User: What surface does the binder cover on this target, a sulfotransferase family protein from Parasedimentitalea marina? The binder is a 66-residue minibinder.

Target sequence: MPDNKDQTKMSNAQPNPGYTVLNDAPCGEVATIGATGLGRSGTTMLARTLFEIGLPMWDRLTPRTCEDKVIQKQLKARDHDAFADLCSSRSAQTPRWGFKCPALRNQMQGCVPLMQGARFVVVFRDMLAVALRNNLSMGREQLEALERAEQGYRRLIKEIQRLEAPVLLLSYEKALQHPETLVTTLADFSGLPVSPERAAEIAASTIRNADPRYQGTQAG

Starting binder: MTRDEFLDELANGLSQQLALIRKMREELRRGGGSERTRERIRELIAEFQDTSDEMDDLFGKPKRPE

A model of the two together, with the target as the first chain:
Amino acid sequence: MPDNKDQTKMSNAQPNPGYTVLNDAPCGEVATIGATGLGRSGTTMLARTLFEIGLPMWDRLTPRTCEDKVIQKQLKARDHDAFADLCSSRSAQTPRWGFKCPALRNQMQGCVPLMQGARFVVVFRDMLAVALRNNLSMGREQLEALERAEQGYRRLIKEIQRLEAPVLLLSYEKALQHPETLVTTLADFSGLPVSPERAAEIAASTIRNADPRYQGTQAG
Amino acid sequence: MTRDEFLDELANGLSQQLALIRKMREELRRGGGSERTRERIRELIAEFQDTSDEMDDLFGKPKRPE
């Protein structure tokens, strides 16, 4: 019965590349890619990588977060009529495009009919890494952060359970260990394959050179 | 594994981690800053990390459409 699982060893060195795809389907010429995750889970690195792959992303990105401010405002307000109109307009101009939006994580399935060729990328990050940061001990503040993260991930898993569109799930920690694989995986999922040479360039600029200011100083 | 099995295993891991968070909270309430409390919390953090590692391993497993 499960014979195919035993035949996935194409590379003995790295059996877990840190991603999986659910509801998989080929990416069509018309596709809207929504990127999301919990706060401090690596969504900025994800959005920057998608941008470098060549995915069109509208010009309201903030320099530090790469967040689409218009979509974030609409989805925070649950203004699905405005979101649907915006998606239709953008898809008419550029059939394949993407955005990063934290508020999307709690409403992905509801947004599927509002997006043309909806596809999603969700990043997961180790809760202990976020909660402890450089602390070696667990206090009340760290436990509250852990509890909020657990609640957020539990809610996110429920949303993914309902989701009927293709979704790429990424482990932040594993993605950093395999940055070229992350780039090629995101590129293929977005229908924008890149050469191995280009993937290495993007990996170097967006992942290997991840600014310590973004990972260390933004933790406060 | 199937989509539902993968998501169920992630949900199970999160439930185990919630139980560990509750145990850590009770340890802090009961013992405060004692050395025994710190030792118990370190053990619970290790279990939490083990659960995180198991959940992370699920990401690399092949998935079947169902």
């Amino acid at each position: 019965m499960p014979d195919n699982k035993d035949q996935t060893k194409m590379s003995n060195a790295q059996p877990n590349p840190g991603y999986t795809v659910l509801n998989d389907a080929p990416c069509g010429e018309v596709a809207t890619i929504g990127a999301t995750g919990l706060g401090r889970s690596g969504t900025t690195m994800l959005a920057r990588t998608l941008f470098e792959i060549g995915l069109p992303m509208w010009d309201r990105l903030t320099p530090r977060t790469c967040e689409d401010k218009v979509i974030q405002k609409q989805l925070k307000a649950r203004d699905h009529d405005a979101f649907a109109d915006l998606c239709s307009s953008r898809s008419a101009q550029t059939p394949r495009w993407g955005f990063k939006c934290p508020a999307l994580r709690n409403q992905m399935q509801g947004c599927v009919p509002l997006m043309q060729g909806a596809r999603f990328v969700v990043v997961f990050r180790d809760m202990l890494a976020v909660a402890l940061r450089n602390n070696l001990s667990m206090g009340r503040e760290q436990l509250e952060a852990l509890e909020r993260a657990e609640q957020g991930y539990r809610r996110l898993i429920k949303e993914i359970q309902r989701l009927e569109a293709p979704v790429l799930l990424l482990s932040y920690e594993k993605a950093l260990q395999h940055p070229e694989t992350l780039v090629t995986t995101l590129a293929d999922f977005s229908g924008l394959p890149v050469s191995p040479e280009r993937a290495a360039e993007i990996a170097a600029s967006t992942i290997r050179n991840a600014d310590p200011r973004y990972q260390g100083t933004q933790a406060g | 594994m199937t989509r539902d099995e993968f998501l169920d295993e992630l949900a199970n891991g999160l439930s185990q981690q919630l139980a560990l968070i509750r145990k850590m909270r009770e340890e802090l309430r009961r013992g405060g800053g004692s050395e025994r409390t710190r030792e118990r919390i370190r053990e619970l953090i290790a279990e939490f990390q083990d659960t995180s590692d198991e959940m992370d391993d699920l990401f690399g497993k092949p998935k079947r459409p169902e």

Reply: It covers a largely nonpolar stretch with charged edges. The binder's first helix follows the target helix from Leu143 to Gln161, while its second reaches the target's Met127, Leu128, Met138 and the strands bearing Phe124 and Leu169. All structures and binding outcomes here come from computation rather than experiment.

User: Taking the starting binder as the template, does it bind better with M1I?

Reply: No, predicted binding is about the same. Neither methionine nor isoleucine makes lasting contact from this terminal position, so the template stands.

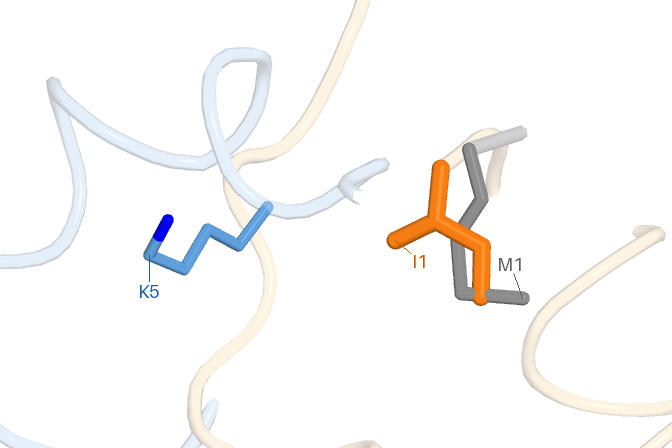
M1I near the target's Lys5, with the old side chain gray, the new one orange and target residues blue. Dashes in these pictures mark polar contacts in a single prediction; the text follows the consensus of the predictions, so the two can differ.

User: Does the L28M mutant show enhanced affinity?

Reply: No, its predicted affinity is comparable. Leu28, on the first helix, rests against the target's Gly139 and Leu143. Methionine also reaches Met138, but the binder's Met24 loses that residue, so the trade may be even. Leucine stays.

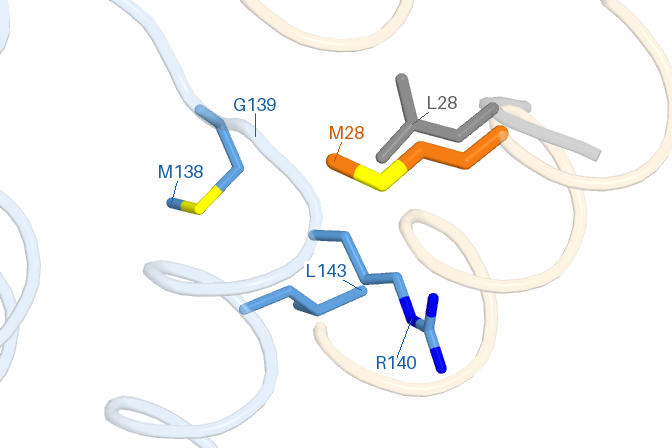
L28M beside the target's Met138, Gly139, Arg140 and Leu143.

User: How does Q49R change affinity?

Reply: It is predicted to raise it, and this mutant becomes the template. Both side chains lie against the target's Leu128 from the second helix. Further along, the binder's Asp57 gains a backbone hydrogen bond with Asn16 and a salt bridge with Lys174, while Leu28 loses Gly139. Arginine itself gains no partner, so the benefit may be indirect.

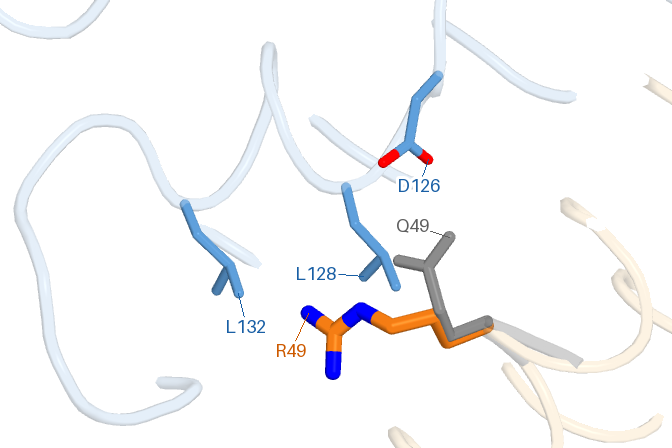
Q49R with the target's Asp126, Leu128 and Leu132.

User: Should F48L go into an affinity-maturation round?

Reply: No, it is predicted to undermine binding severely. From the second helix, Phe48 spans the target's Met127, Leu128 and Leu146. Leucine reaches only Leu128, and the binder's Ile41 and Ile45 lose contacts too. The large ring probably fills a nonpolar space that leucine cannot, and it is retained.

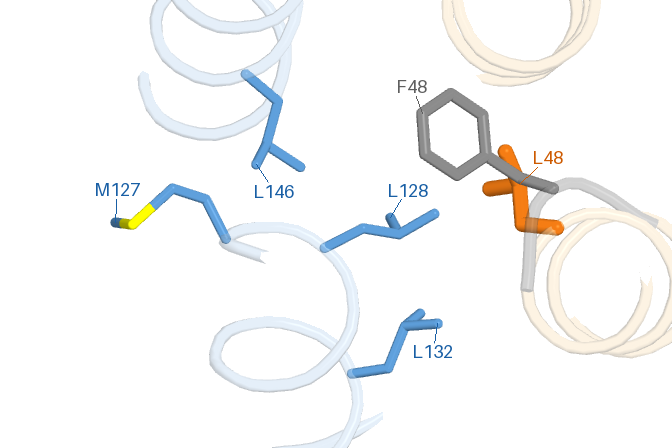
F48L among the target's Met127, Leu128, Leu132 and Leu146.

User: In what direction, if any, would D56N move binding?

Reply: Predicted binding stays put. Asp56, late in the second helix, hydrogen-bonds to the target's Ser171 and pairs with Lys174, but sits near the like-charged Glu173. Asparagine gives up the salt bridge and hydrogen-bonds to both Ser171 and Glu173. Lost attraction and relieved repulsion plausibly cancel, and the template keeps aspartate.

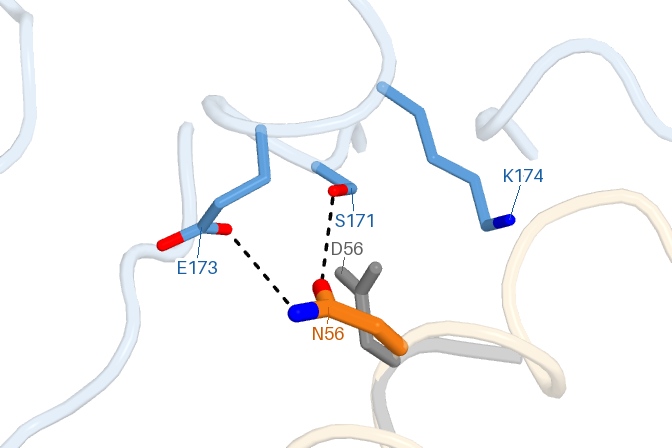
D56N near the target's Ser171, Glu173 and Lys174.

User: Would you classify binding with A11L as increased, decreased or unchanged?

Reply: Increased, in the prediction. Ala11, on the first helix, only grazes the target's Ile157, whereas leucine settles against both Ile157 and Arg154. The binder's Leu7 also gains Ile157, Leu14 gains Met127 and Asp8 hydrogen-bonds to Gln161, though a few contacts fade elsewhere. The larger nonpolar side chain probably fills a gap between the helices. The template now carries Q49R/A11L.

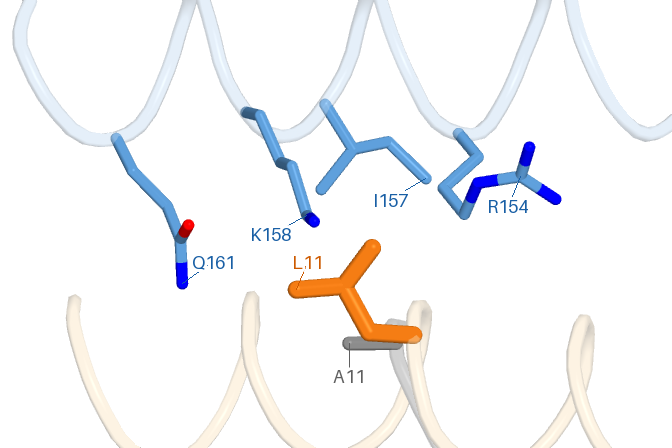
A11L facing the target's Arg154, Ile157, Lys158 and Gln161.

User: Does the binder bind better with F59Y?

Reply: No, about the same in the model. At the end of the second helix, Phe59 contacts the target's Gly18, Phe124, Leu169 and Leu170. Tyrosine trades Phe124 for Tyr19 and Ser171, with no hydrogen bond from its hydroxyl. Either ring seems to suit this patch, and phenylalanine remains.

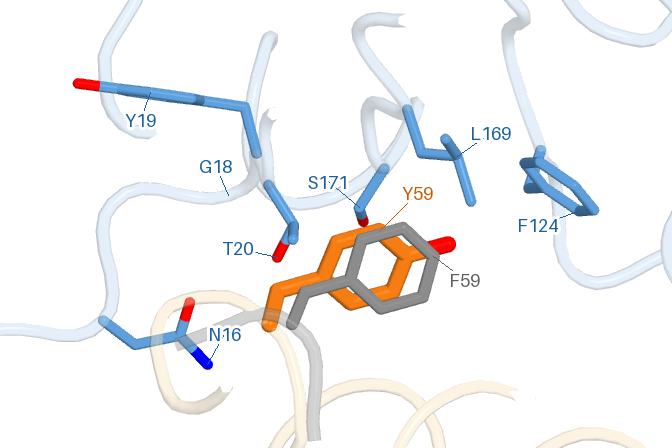
F59Y with the target's Gly18, Tyr19, Phe124, Leu169 and Ser171.

User: Does L28Y enhance affinity over the template?

Reply: No, computed affinity is comparable. Tyrosine leaves the target's Gly139 and Leu143 to lie against Arg140. This edge of the interface apparently has room for a different arrangement, but the mutation is not kept.

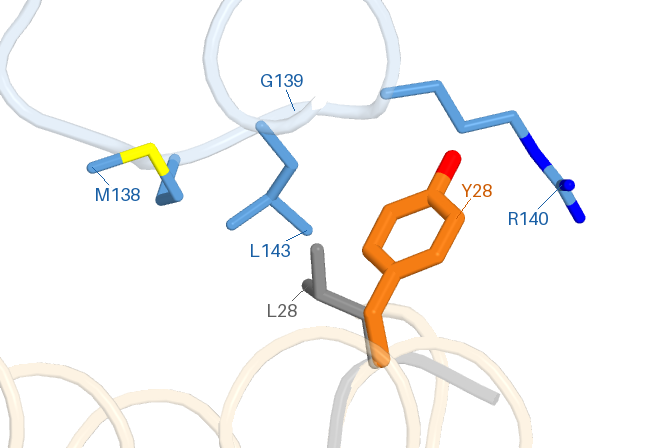
L28Y near the target's Met138, Gly139, Arg140 and Leu143.

User: How does R25K affect affinity?

Reply: It is expected to leave it unchanged. Arg25, on the first helix, forms a salt bridge with the target's Glu147. Lysine preserves it, adds another with Glu144 and touches Leu143. The extra contacts bring no evident gain, suggesting that either positive side chain serves this acidic spot. Arginine stays.

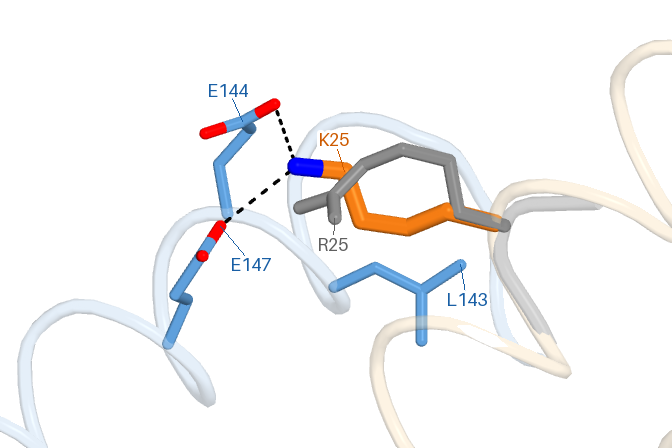
R25K beside the target's Leu143, Glu144 and Glu147.

User: Is L14A worth including in affinity maturation?

Reply: It is optional, since predicted binding seems unaffected. Leu14, midway along the first helix, contacts the target's Met127, Glu150, Tyr153 and Arg154, while alanine just brushes Glu150, Arg154 and Ile157. The binder's Leu18 picks up Gln151 and Arg154, and Ile21 picks up Glu150, which may compensate. The template keeps leucine.

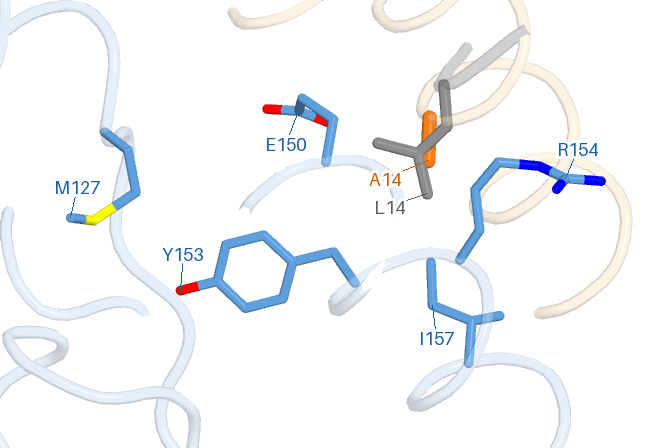
L14A with the target's Met127, Glu150, Tyr153, Arg154 and Ile157.

User: Which way, if any, would L7N move binding?

Reply: Downward, according to the prediction. Early in the first helix, Leu7 nestles among the target's Leu22, Ile157, Ile160 and Gln161. Asparagine retains only Ile157 and Gln161. A polar amide is probably a poor match for this mostly greasy site, so it is dropped.

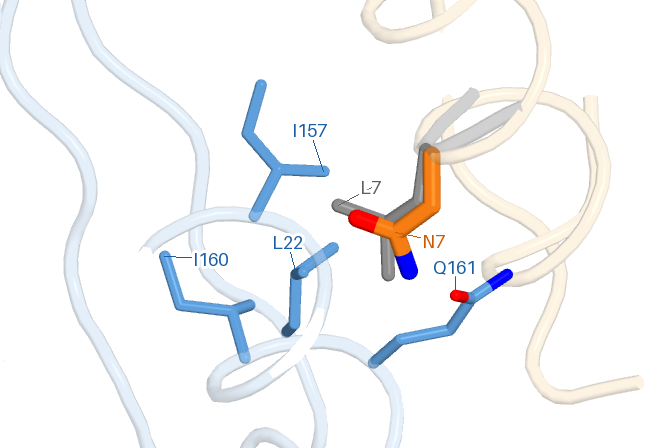
L7N among the target's Leu22, Ile157, Ile160 and Gln161.

User: How would you classify the effect of K63E on binding?

Reply: As unchanged, computationally. Lys63, in the binder's tail, leans on the target's Thr20, and glutamate only skims Val21 and Leu22. Nearby backbone hydrogen bonds rearrange. Neither side chain forms a salt bridge with the target, which may be why reversing the charge matters little. Lysine remains.

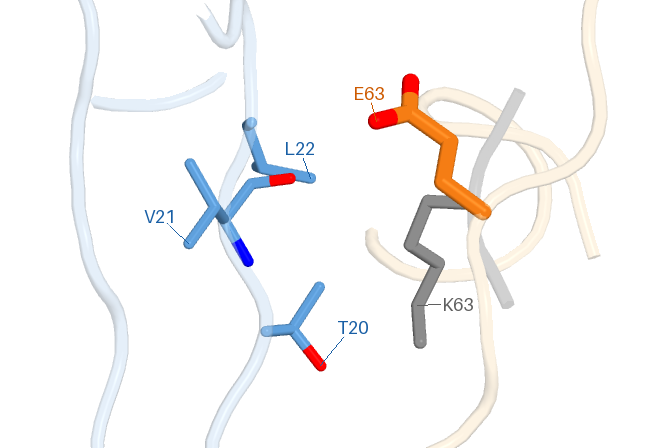
K63E near the target's Thr20, Val21 and Leu22.

User: Is binding better with L28F?

Reply: No, it is modelled as about the same. Phenylalanine keeps the target's Gly139 and Leu143 and adds Met138, as methionine does. Covering more surface here again seems to earn nothing, and the template is unaltered.

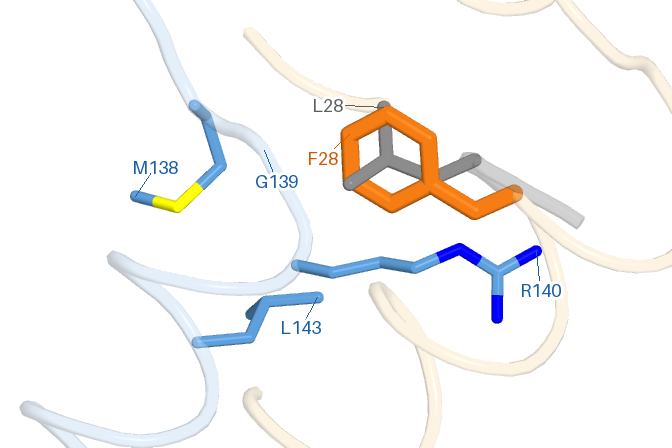
L28F beside the target's Met138, Gly139, Arg140 and Leu143.

User: Does the I41Y mutant have enhanced affinity?

Reply: No, the prediction is comparable. Ile41, on the second helix, touches the target's Met138. Tyrosine does too and hydrogen-bonds to its backbone, but the binder's Met24 loses Met138 and Leu14 loses Met127. Those losses may offset the new bond. Isoleucine stays.

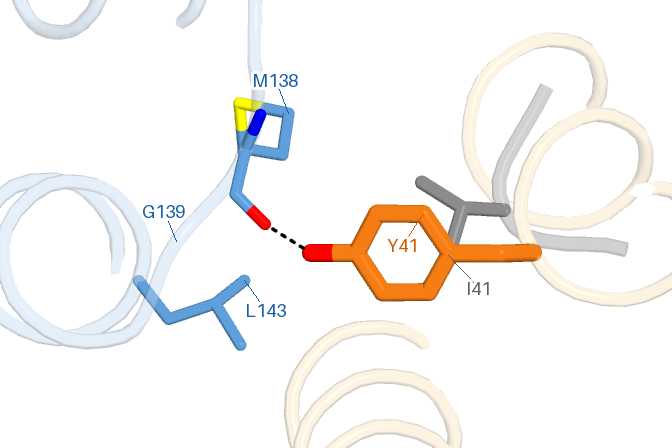
I41Y with the target's Met138, Gly139 and Leu143.

User: What does L14K do to affinity?

Reply: It is predicted to lower it sharply. Of leucine's partners on the target, lysine keeps only Tyr153, adding Ile157 but forming no salt bridge with Glu150. The binder's Met24, Ile41 and Ile45 all lose Met138. Since alanine is tolerated, missing leucine contacts are an unlikely explanation. More probably, a long, charged side chain is costly to bury near Arg154 and unsettles the fit. It is not kept.

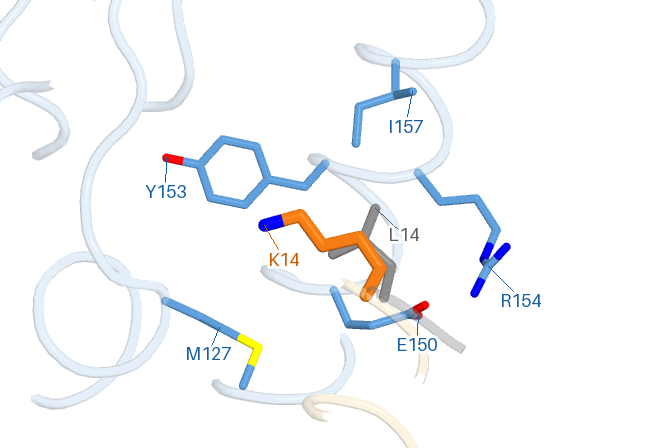
L14K with the target's Met127, Glu150, Tyr153, Arg154 and Ile157.

User: Should R25V go into affinity maturation?

Reply: No, it greatly weakens predicted binding. Valine touches the target's Leu143 but cannot form the salt bridge with Glu147, and the binder's Leu14, Phe48 and Arg49 each lose a contact. Because lysine is tolerated, the lost positive charge is a likely cause, although valine's poor fit in helices could contribute. Arginine is retained.

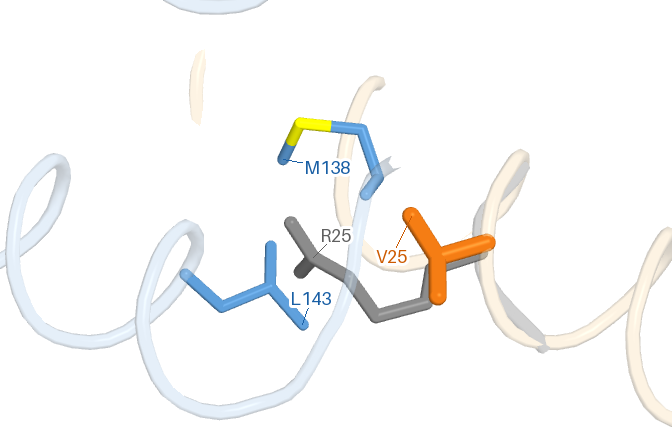
R25V near the target's Met138 and Leu143, with the old binder overlaid on the new pose.

User: In what direction, if any, would L28I move binding?

Reply: In neither direction, by the prediction. Isoleucine exchanges the target's Gly139 and Leu143 for Met138, and the binder's Phe48 loses Leu146. The position again looks permissive, and leucine stays.

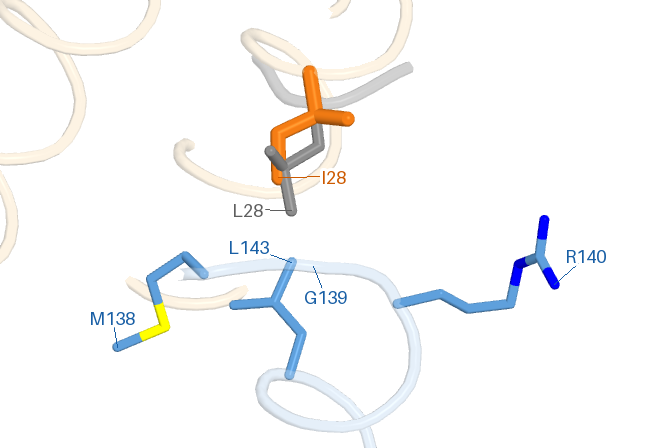
L28I beside the target's Met138, Gly139, Arg140 and Leu143.

User: Which design is best overall?

Reply: The template with A11L/Q49R, which is predicted to bind better than the starting binder and has a confidently modelled interface.

Final binder: MTRDEFLDELLNGLSQQLALIRKMREELRRGGGSERTRERIRELIAEFRDTSDEMDDLFGKPKRPE

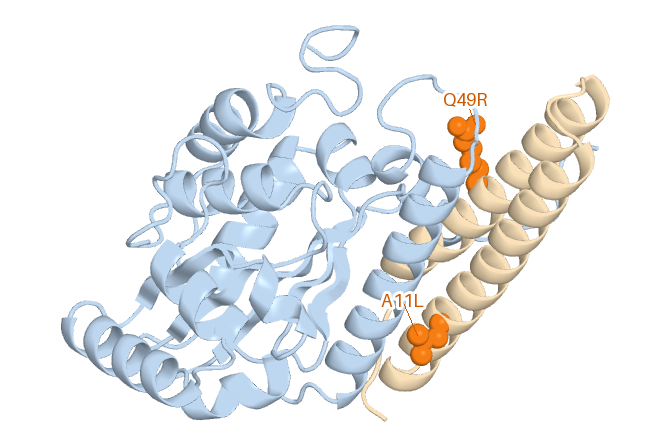
The final complex, with the target pale blue, the binder pale orange and the side chains changed by A11L/Q49R as orange spheres.

User: What does this target want from a binder?

Reply: The predictions favor nonpolar side chains along the middle of the interface: a large ring at binder position 48 against the target's Met127, Leu128 and Leu146, and leucines at 7 and 11 around its Ile157. They also favor arginine or lysine at 25, opposite Glu147, and arginine over glutamine at 49, for less clear reasons.

Binder position 14 accepts leucine or alanine, 59 takes phenylalanine or tyrosine, and 56 takes aspartate or asparagine. Positions 1, 28, 41 and 63 tolerate the mutations tried without predicted gain. The binder's Arg3, Phe6 and Ile21 also contact the target, but their preferences are untested.

The predictions argue against a polar amide at 7, lysine at 14, a short uncharged residue like valine at 25, and shrinking the ring at 48 to leucine.